Tuning a minibinder against methionine sulfoxide reductase MsrA

Target, peptide methionine sulfoxide reductase MsrA: MKATFGAGCFWHVEDLLSKTKGVKSTRVGYTGGIVSDPTYEQVCTDTTGHAEAVEIEYDPDVVSYEDLLDIFWSNHDPTTKDRQGPDVGRQYRSAIFFHSDSQKESAAKSRDDLGQSGRHSSPIVTEIVQSGKFYPAEEYHQKYLKKKGY

Starting minibinder, 93 residues: SKEKLLKDYRMLVINLSGRIEPFLEKKNEKMIEFIKRKALANYPKFGKELFEKLFKIVKKFLKEHPNATEKQREKVIKRITKVMKKYEPRVLQ

Predicted complex (target, then binder):
């Protein structure tokens, strides 16, 4: 099954998800914008509308989509609009790109539950949108942290 | 939030060095300048001294090595990473 998340710099998001039991493969890329076949240079202008995102293939018998959502929420700041840590811009936004109505429902419920939990003092700003075309990033970006020995 | 600032800085060390590396060719001077401007805009308090120093090293490298080898590019990335890591104690001041 596929899942797609944006939570800041996709190097770090891929590293987290690739180490998660039940995640079979990962790729980093650009999605949610209006430019076809974007380069990293174009996305970095912050004019393409794309998020940096990680698309995964996972085994639902080993890890549930709800478990993936828990990992997602626990490993970034979902309260900073168009920003993640040191990185400012729409390319670094918190976003869930759902592949099914079931994923949409689970994502929306988990965001509501998090917002009501009191864990964050600011509103949850994560965008929940239907997955569109996923543009794989340049090979340099794939498994970047692993290749660098982090 | 001293701990949060350190965490963000350590992530910045990784992210900035990695964003510079693919553009270490003379033809990419405009992208290097863009990366510098974005870093300065995001970290005006502590980053000006640091980023001016870092990008001075990068611009000198581009001028001196217009056809840099992979080994030369690796060496300058290691140098700028070391400068950033040495700066870490000043982030908390």
């Amino acid at each position: 099954m596929k899942a797609t998340f944006g939570a800041g710099c996709f190097w770090h998001v891929e590293d987290l998800l690739s180490k998660t039991k039940g995640v079979k493969s990962t790729r980093v890329g650009y999605t949610g914008g209006i430019v076809s076949d974007p380069t990293y240079e174009q996305v970095c202008t912050d004019t393409t509308g794309h998020a940096e995102a990680v698309e995964i293939e996972y085994d639902p018998d080993v890890v549930s989509y709800e478990d993936l959502l828990d990992i997602f929420w626990s490993n970034h700041d979902p309260t900073t609009k168009d920003r993640q840590g040191p990185d400012v811009g729409r390319q670094y936004r918190s976003a869930i790109f759902f592949h099914s109505d079931s994923q949409k429902e689970s994502a929306a419920k988990s965001r509501d539950d998090l917002g009501q939990s009191g864990r964050h003092s600011s509103p949850i700003v994560t965008e929940i949108v239907q997955s569109g075309k996923f543009y794989p990033a340049e090979e340099y970006h794939q498994k970047y942290l692993k290749k660098k020995g982090y | 939030s001293k701990e949060k600032l350190l965490k963000d800085y350590r992530m910045l060390v990784i992210n900035l060095s990695g964003r510079i590396e693919p553009f270490l060719e003379k033809k990419n001077e405009k992208m290097i300048e863009f990366i510098k401007r974005k870093a300065l805009a995001n970290y005006p308090k502590f980053g000006k001294e640091l980023f001016e120093k870092l990008f001075k090293i990068v611009k000198k490298f581009l001028k001196e090595h217009p056809n840099a080898t992979e080994k030369q590019r690796e060496k300058v990335i290691k140098r700028i990473t070391k400068v950033m890591k040495k700066y870490e104690p000043r982030v908390l001041q």

The site on the target combines aromatic residues (Trp11, His12, Tyr40, Tyr92, Tyr140, Tyr144, Tyr150), a loop from Gly85 to Gly89, and a helical patch containing Glu41, Cys44 and Thr45. The binder meets it mainly with its first helix, supported by its second. All structures and outcomes here are computed predictions, untested by experiment. Every swap is in the binder, and each variant is built from and compared with the current lead, initially the starting design.

1. F23R replaces a ring in the first helix that rests against target Tyr40 and Glu41. The modelled interaction gets much weaker, and no reliable binding arrangement emerges. Arginine might seem a natural partner for Glu41, but the flat, nonpolar surface of phenylalanine probably matters more here.

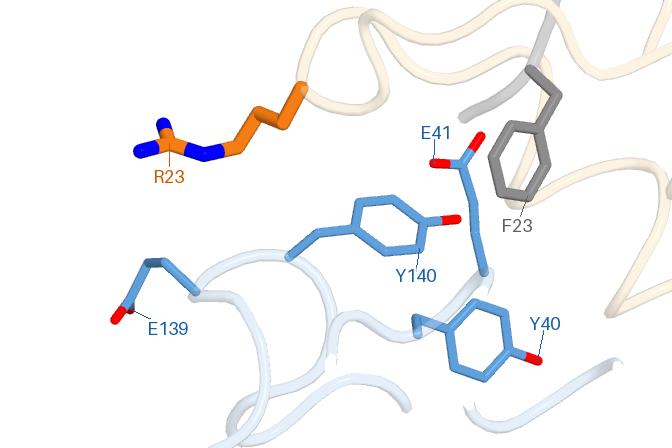
F23R, laid onto the earlier design's pose, is shown by target Tyr40, Glu41, Glu139 and Tyr140, with the old side chain gray, the new one orange and target residues blue. Each close-up shows one of several predicted models, with close polar atoms joined by dashes; some don't hold up in repeat predictions, and the text doesn't count them.

2. N28K changes a loop residue that only grazes target Glu41. The result is a far weaker modelled interaction. Lysine also just brushes Glu41, forming no salt bridge. Binder Lys38 and Asn42 gain polar contacts, but Phe23 loses its packing on target Tyr40 and Glu41, which may be the greater cost.

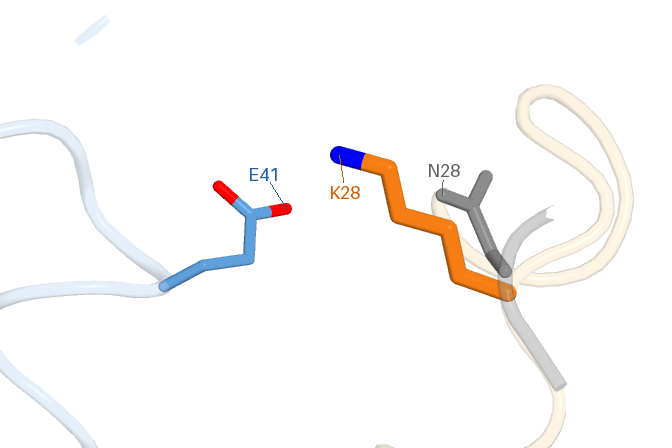
N28K is shown beside target Glu41.

3. D8W+L12W+F34Q alters two first-helix residues and one in the second helix. Asp8 lies against target Gly85 and Pro86, Leu12 against Pro86, and Phe34 against Cys44 and Thr45. The modelled interaction weakens. Trp8 keeps the same partners, Trp12 finds no lasting contact, and Gln34 hardly reaches its patch. Lost nonpolar packing is a plausible cause, though no single swap can be blamed.

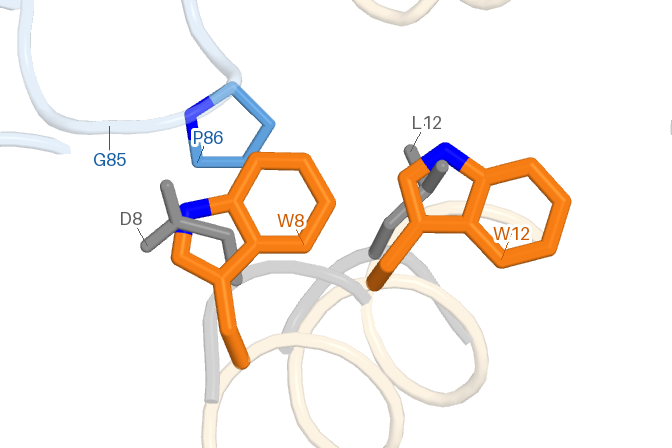
D8W and L12W are shown with target Gly85 and Pro86.

4. N28D+F34N+Y43L changes Asn28, at the edge of target Glu41; Phe34, on Cys44 and Thr45; and the loop residue Tyr43, on Pro86. Here the modelled interaction becomes much weaker. Asp28 puts a negative charge near Glu41, while neither Asn34 nor Leu43 stays in touch with the target. Repulsion and the removal of two rings could both contribute.

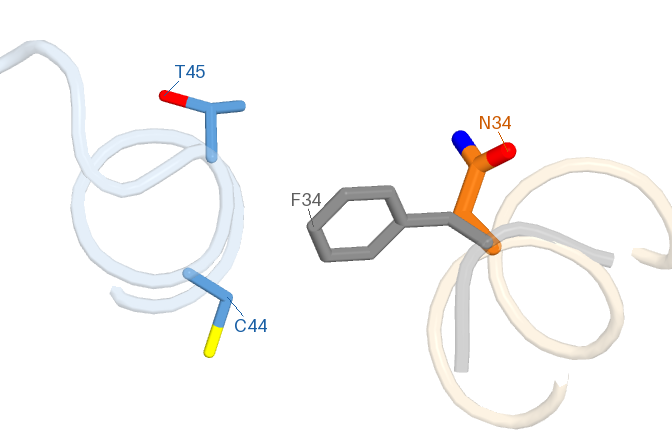
F34N is shown with target Cys44 and Thr45.

5. K7R+P22Y+K85E changes Pro22, which sits against target Tyr140, and two helical lysines with no regular target contact. The modelled interaction gets stronger, and this variant becomes the current lead. Tyr22 nestles against target Tyr40, Tyr140 and His141 and hydrogen-bonds to Glu138, while binder Ile77 now meets target Tyr150. Arg7 and Glu85 remain off the interface. Tyrosine's ring and hydroxyl are the likeliest source of the gain, although the swaps are not tested separately.

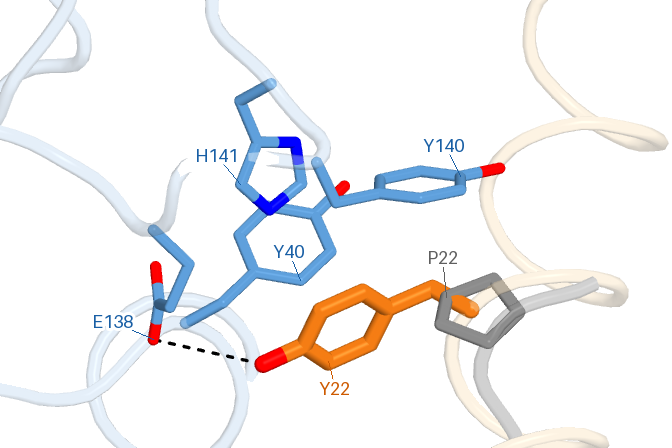
P22Y is shown among target Tyr40, Glu138, Tyr140 and His141.

6. L12K+G18Q+E70Q involves Leu12, on target Pro86; Gly18, whose backbone hydrogen-bonds to Tyr140; and Glu70 of the fourth helix, against Lys148 and Gly149. A much weaker modelled interaction follows, with no dependable pose. Glutamine may be too bulky where the helix closely approaches the target, and lysine may suit the proline surface poorly, but their effects cannot be separated.

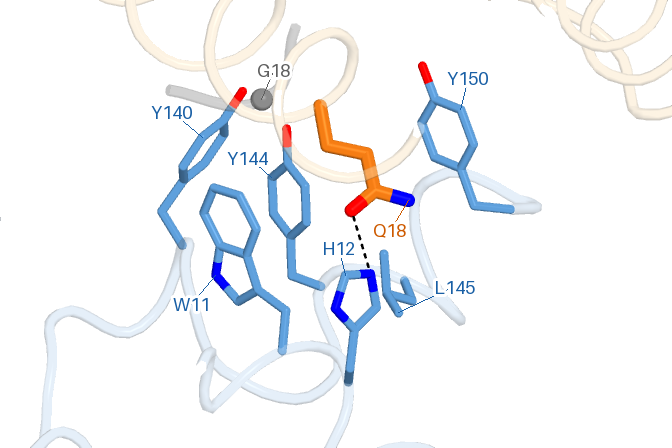
G18Q is shown with target Trp11, His12, Tyr140, Tyr144, Leu145 and Tyr150.

7. R10L+N15V+G18E changes three first-helix positions. Arg10 skims target Tyr150, Asn15 touches Cys9 and hydrogen-bonds to His12 and Asp87, and Gly18 bonds through its backbone to Tyr140. The modelled interaction weakens sharply. Leu10 makes no lasting contact, Val15 keeps only Cys9, and Glu18 engages target Trp11 and Tyr144. The binder shifts, and its Glu21 loses hold of target Tyr140 and Lys148. Valine's inability to form side-chain hydrogen bonds and the added bulk at position 18 are both suspects.

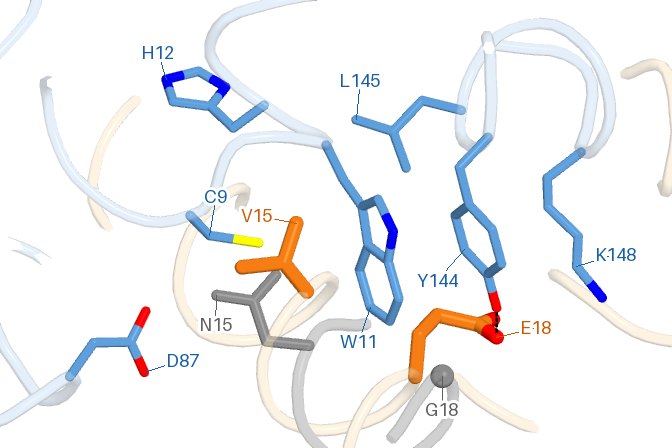
N15V and G18E are shown with target Cys9, Trp11, His12, Asp87, Tyr144, Leu145 and Lys148.

8. I77L swaps a fourth-helix residue lying on target Tyr150 for its isomer. The modelled interaction gets weaker. Leucine still touches Tyr150, so the contacts offer no explanation; its different branching may fit less well.

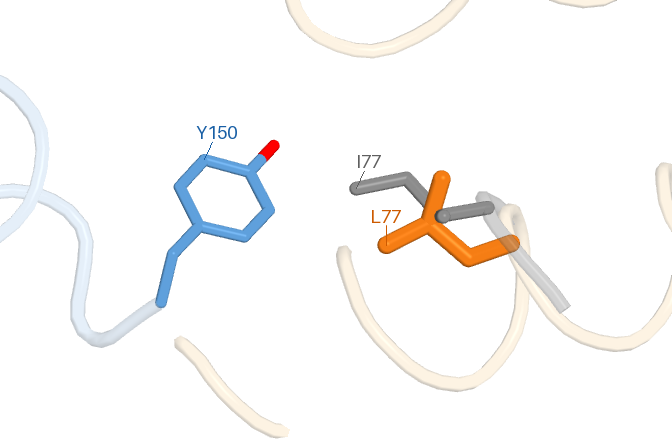
I77L is shown beside target Tyr150.

9. E21V removes a first-helix glutamate that packs against and hydrogen-bonds to target Tyr140 and forms a salt bridge with Lys148. The modelled interaction is far weaker, and the binder has no convincing placement. Short, branched valine cannot make either polar contact and probably offers Tyr140 too little surface in return.

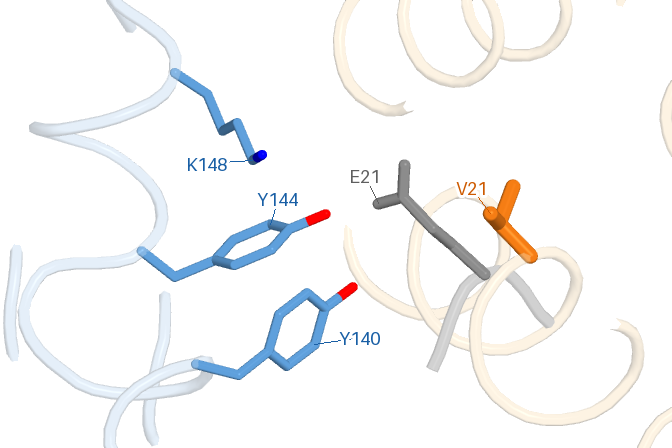
E21V is shown with target Tyr140, Tyr144 and Lys148.

10. Y22R replaces the tyrosine that contacts target Tyr40, Tyr140 and His141 and hydrogen-bonds to Glu138. This weakens the modelled interaction greatly. Arginine still reaches both tyrosines and forms salt bridges with Glu41 and Glu138, but it loses His141, and binder Arg19, Glu21 and Phe23 each lose packing on a target tyrosine. Exposed charge pairs apparently cannot make up for a well-seated ring.

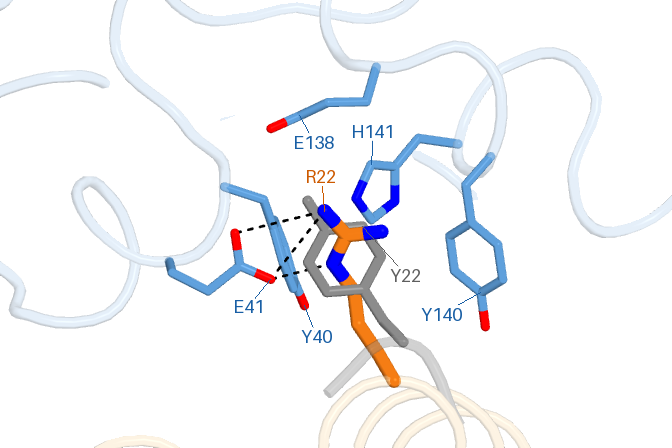
Y22R is shown among target Tyr40, Glu41, Glu138, Tyr140 and His141.

11. N15Y+E21L+F23N changes Asn15, which meets target Cys9, His12 and Asp87; Glu21, which meets Tyr140 and Lys148; and Phe23, which meets Tyr40 and Glu41. The modelled interaction gets much weaker, leaving no trustworthy pose. Crowding at position 15, lost polar bonds at 21 and the missing ring at 23 are all possible causes.

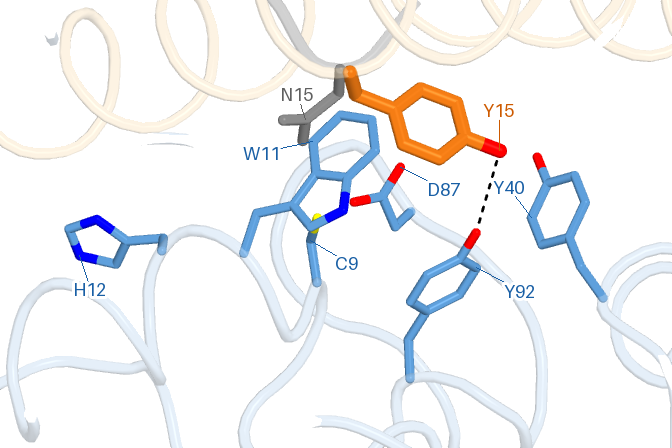
N15Y is shown with target Cys9, Trp11, His12, Tyr40, Asp87 and Tyr92.

12. I14F+R19K+E21V alters Ile14, on target Tyr150; Arg19, which lies against Tyr40 and Tyr92, hydrogen-bonds to Tyr92 and pairs with Asp87; and Glu21, which holds Tyr140 and Lys148. The modelled interaction ends up far weaker, without a credible binding arrangement. E21V does this alone, so the variant says little about the other two swaps.

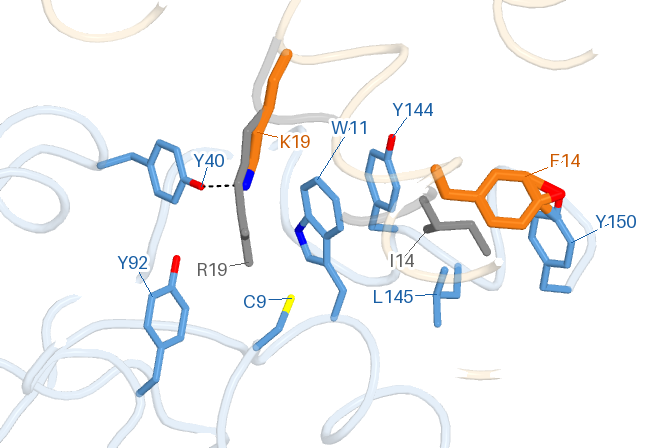
R19K and I14F are shown with target Cys9, Trp11, Tyr40, Tyr92, Tyr144, Leu145 and Tyr150.

13. E21Y changes the glutamate bonded to target Tyr140 and Lys148. The modelled interaction strengthens, making this variant the current lead. Tyr21 packs against Tyr140 with neither the hydrogen bond nor the salt bridge. Elsewhere, binder Lys4 pairs with target Asp77 and Ile14 reaches target His12, while a few other packing contacts lapse. A broad ring seems to repay the lost polar bonds in a way valine cannot.

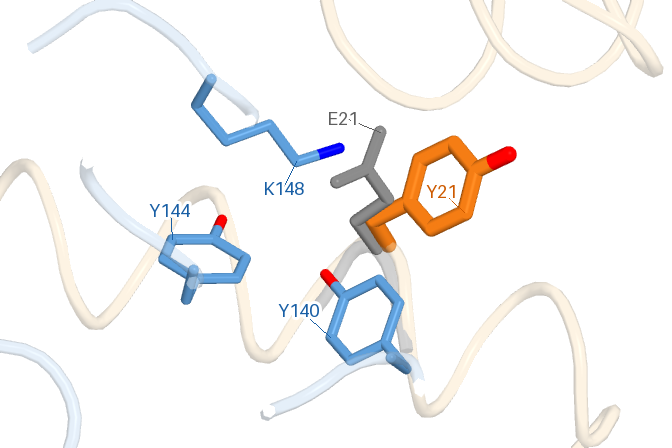
E21Y is shown with target Tyr140, Tyr144 and Lys148.

14. G18A adds a methyl group where the binder's backbone hydrogen-bonds to target Tyr140. The modelled interaction becomes far weaker. Ala18 presses against target Trp11 and Tyr144, and its backbone bond moves to Tyr144. Binder Tyr21 loses target Tyr140, Tyr22 its bond to Glu138, and Arg19 its bond to Tyr40. Even one extra carbon appears to disturb how the helix sits.

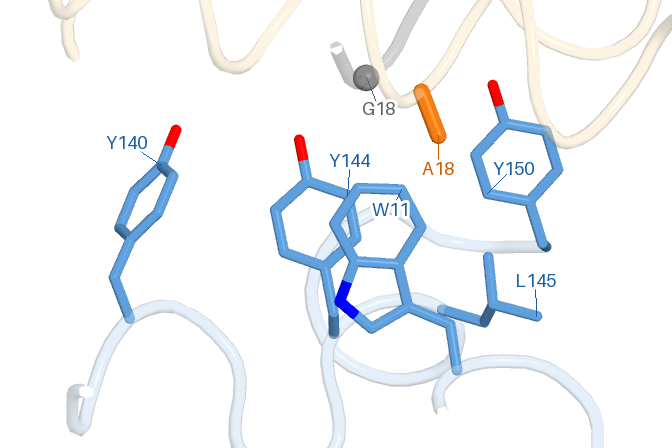
G18A is shown with target Trp11, Tyr140, Tyr144, Leu145 and Tyr150.

15. V58A trims a third-helix residue with no regular target contact. The modelled interaction is essentially unchanged, and the current lead keeps its valine. Ala58 also stays clear of the target, and the contacts gained and lost elsewhere seem to balance.

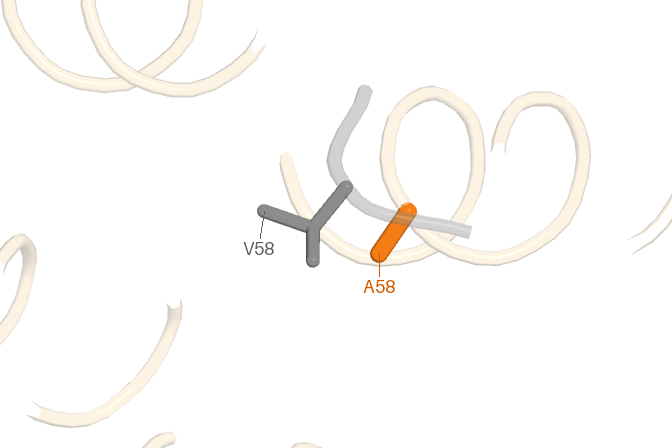
V58A is shown with the old binder laid onto the new pose and no target residue near enough to draw.

16. K36L changes a second-helix residue that has no lasting contact with the target. The modelled interaction gets stronger, and the variant takes over as the current lead. Leu36 stays off the interface too. Binder Arg19 gains packing on target Tyr40 and Tyr92, and Asp8 on Gly85, while Ile14 and Tyr22 shed some contacts. These shifts do not clearly explain the gain; leucine may help steady the binder's own fold.

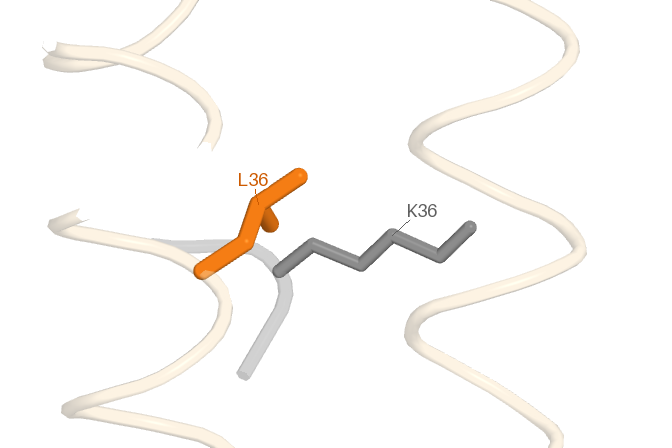
K36L is shown with no target residue near enough to draw.

17. G18Y puts a large ring on the position whose backbone bonds to target Tyr140. The outcome is a much weaker modelled interaction. Tyr18 lies against target Trp11 and Tyr144, but the backbone bond disappears. Binder Ile14 also loses target Tyr150, Arg19 its packing on Tyr40, and Lys38 its salt bridge with Asp46. As with alanine, the side chain probably obstructs the helix's close approach.

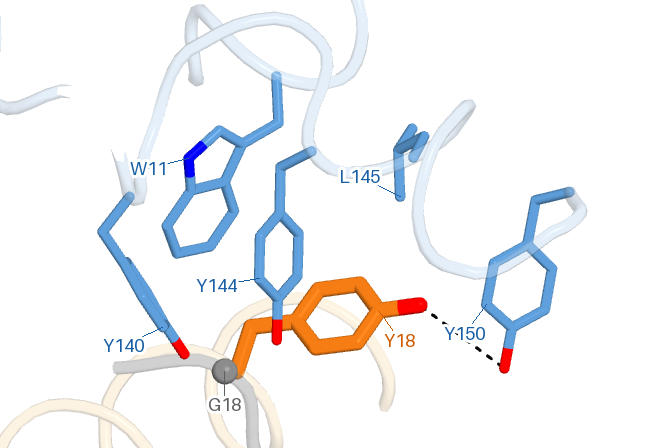
G18Y is shown with target Trp11, Tyr140, Tyr144, Leu145 and Tyr150.

The best design overall is variant 16, carrying K7R+E21Y+P22Y+K36L+K85E. Its modelled interaction is far stronger than the starting design's, and its interface is predicted with confidence.

Final sequence: SKEKLLRDYRMLVINLSGRIYYFLEKKNEKMIEFILRKALANYPKFGKELFEKLFKIVKKFLKEHPNATEKQREKVIKRITKVMEKYEPRVLQ

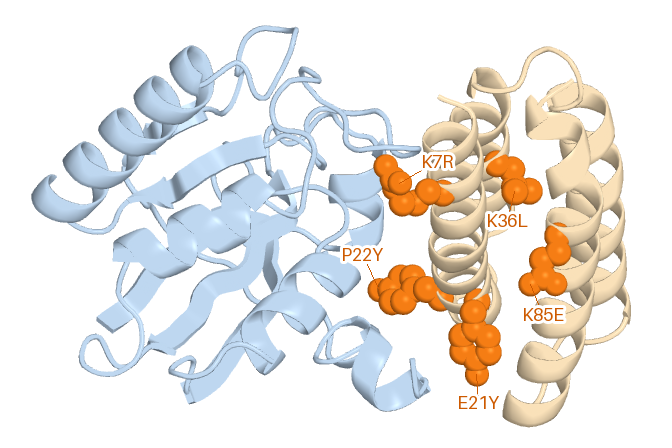
The whole final complex is shown with the target pale blue, the binder pale orange and the side chains that differ from the start as orange spheres.

Against this target, the predictions favor a first helix that lies close to the surface and presents aromatic rings. Binder position 18 is best left as glycine, its backbone bonded to target Tyr140. Beyond it, binder Tyr21 covers target Tyr140, Tyr22 spans Tyr40 and Tyr140 while bonding to Glu138, and Phe23 rests on Tyr40, Glu41 and Cys44.

The polar center comes from binder Asn15, bonded to target His12 and Asp87, and Arg19, which engages Asp87, Tyr40 and Tyr92. Both look worth keeping, though neither is varied alone. Around them, nonpolar side chains fit the target's surface: binder Met11 and Leu12 on Pro86, Ile14 on Tyr150, and Met31 and Phe34 on the Cys44 and Thr45 patch. At the rim, binder Asn28 bonds to target Glu41, Lys38 to Asp46 and the Val88 backbone, and Asn42 to the Pro86 backbone. Away from that face, the predictions prefer leucine to lysine at binder position 36, and isoleucine to leucine at 77.

They disfavor every side chain tried at binder position 18, valine at 21, arginine in place of the rings at 22 or 23, and lysine at 28. Despite the acidic residues on this site, a snug fit against its tyrosines appears to count for more than added charge pairs.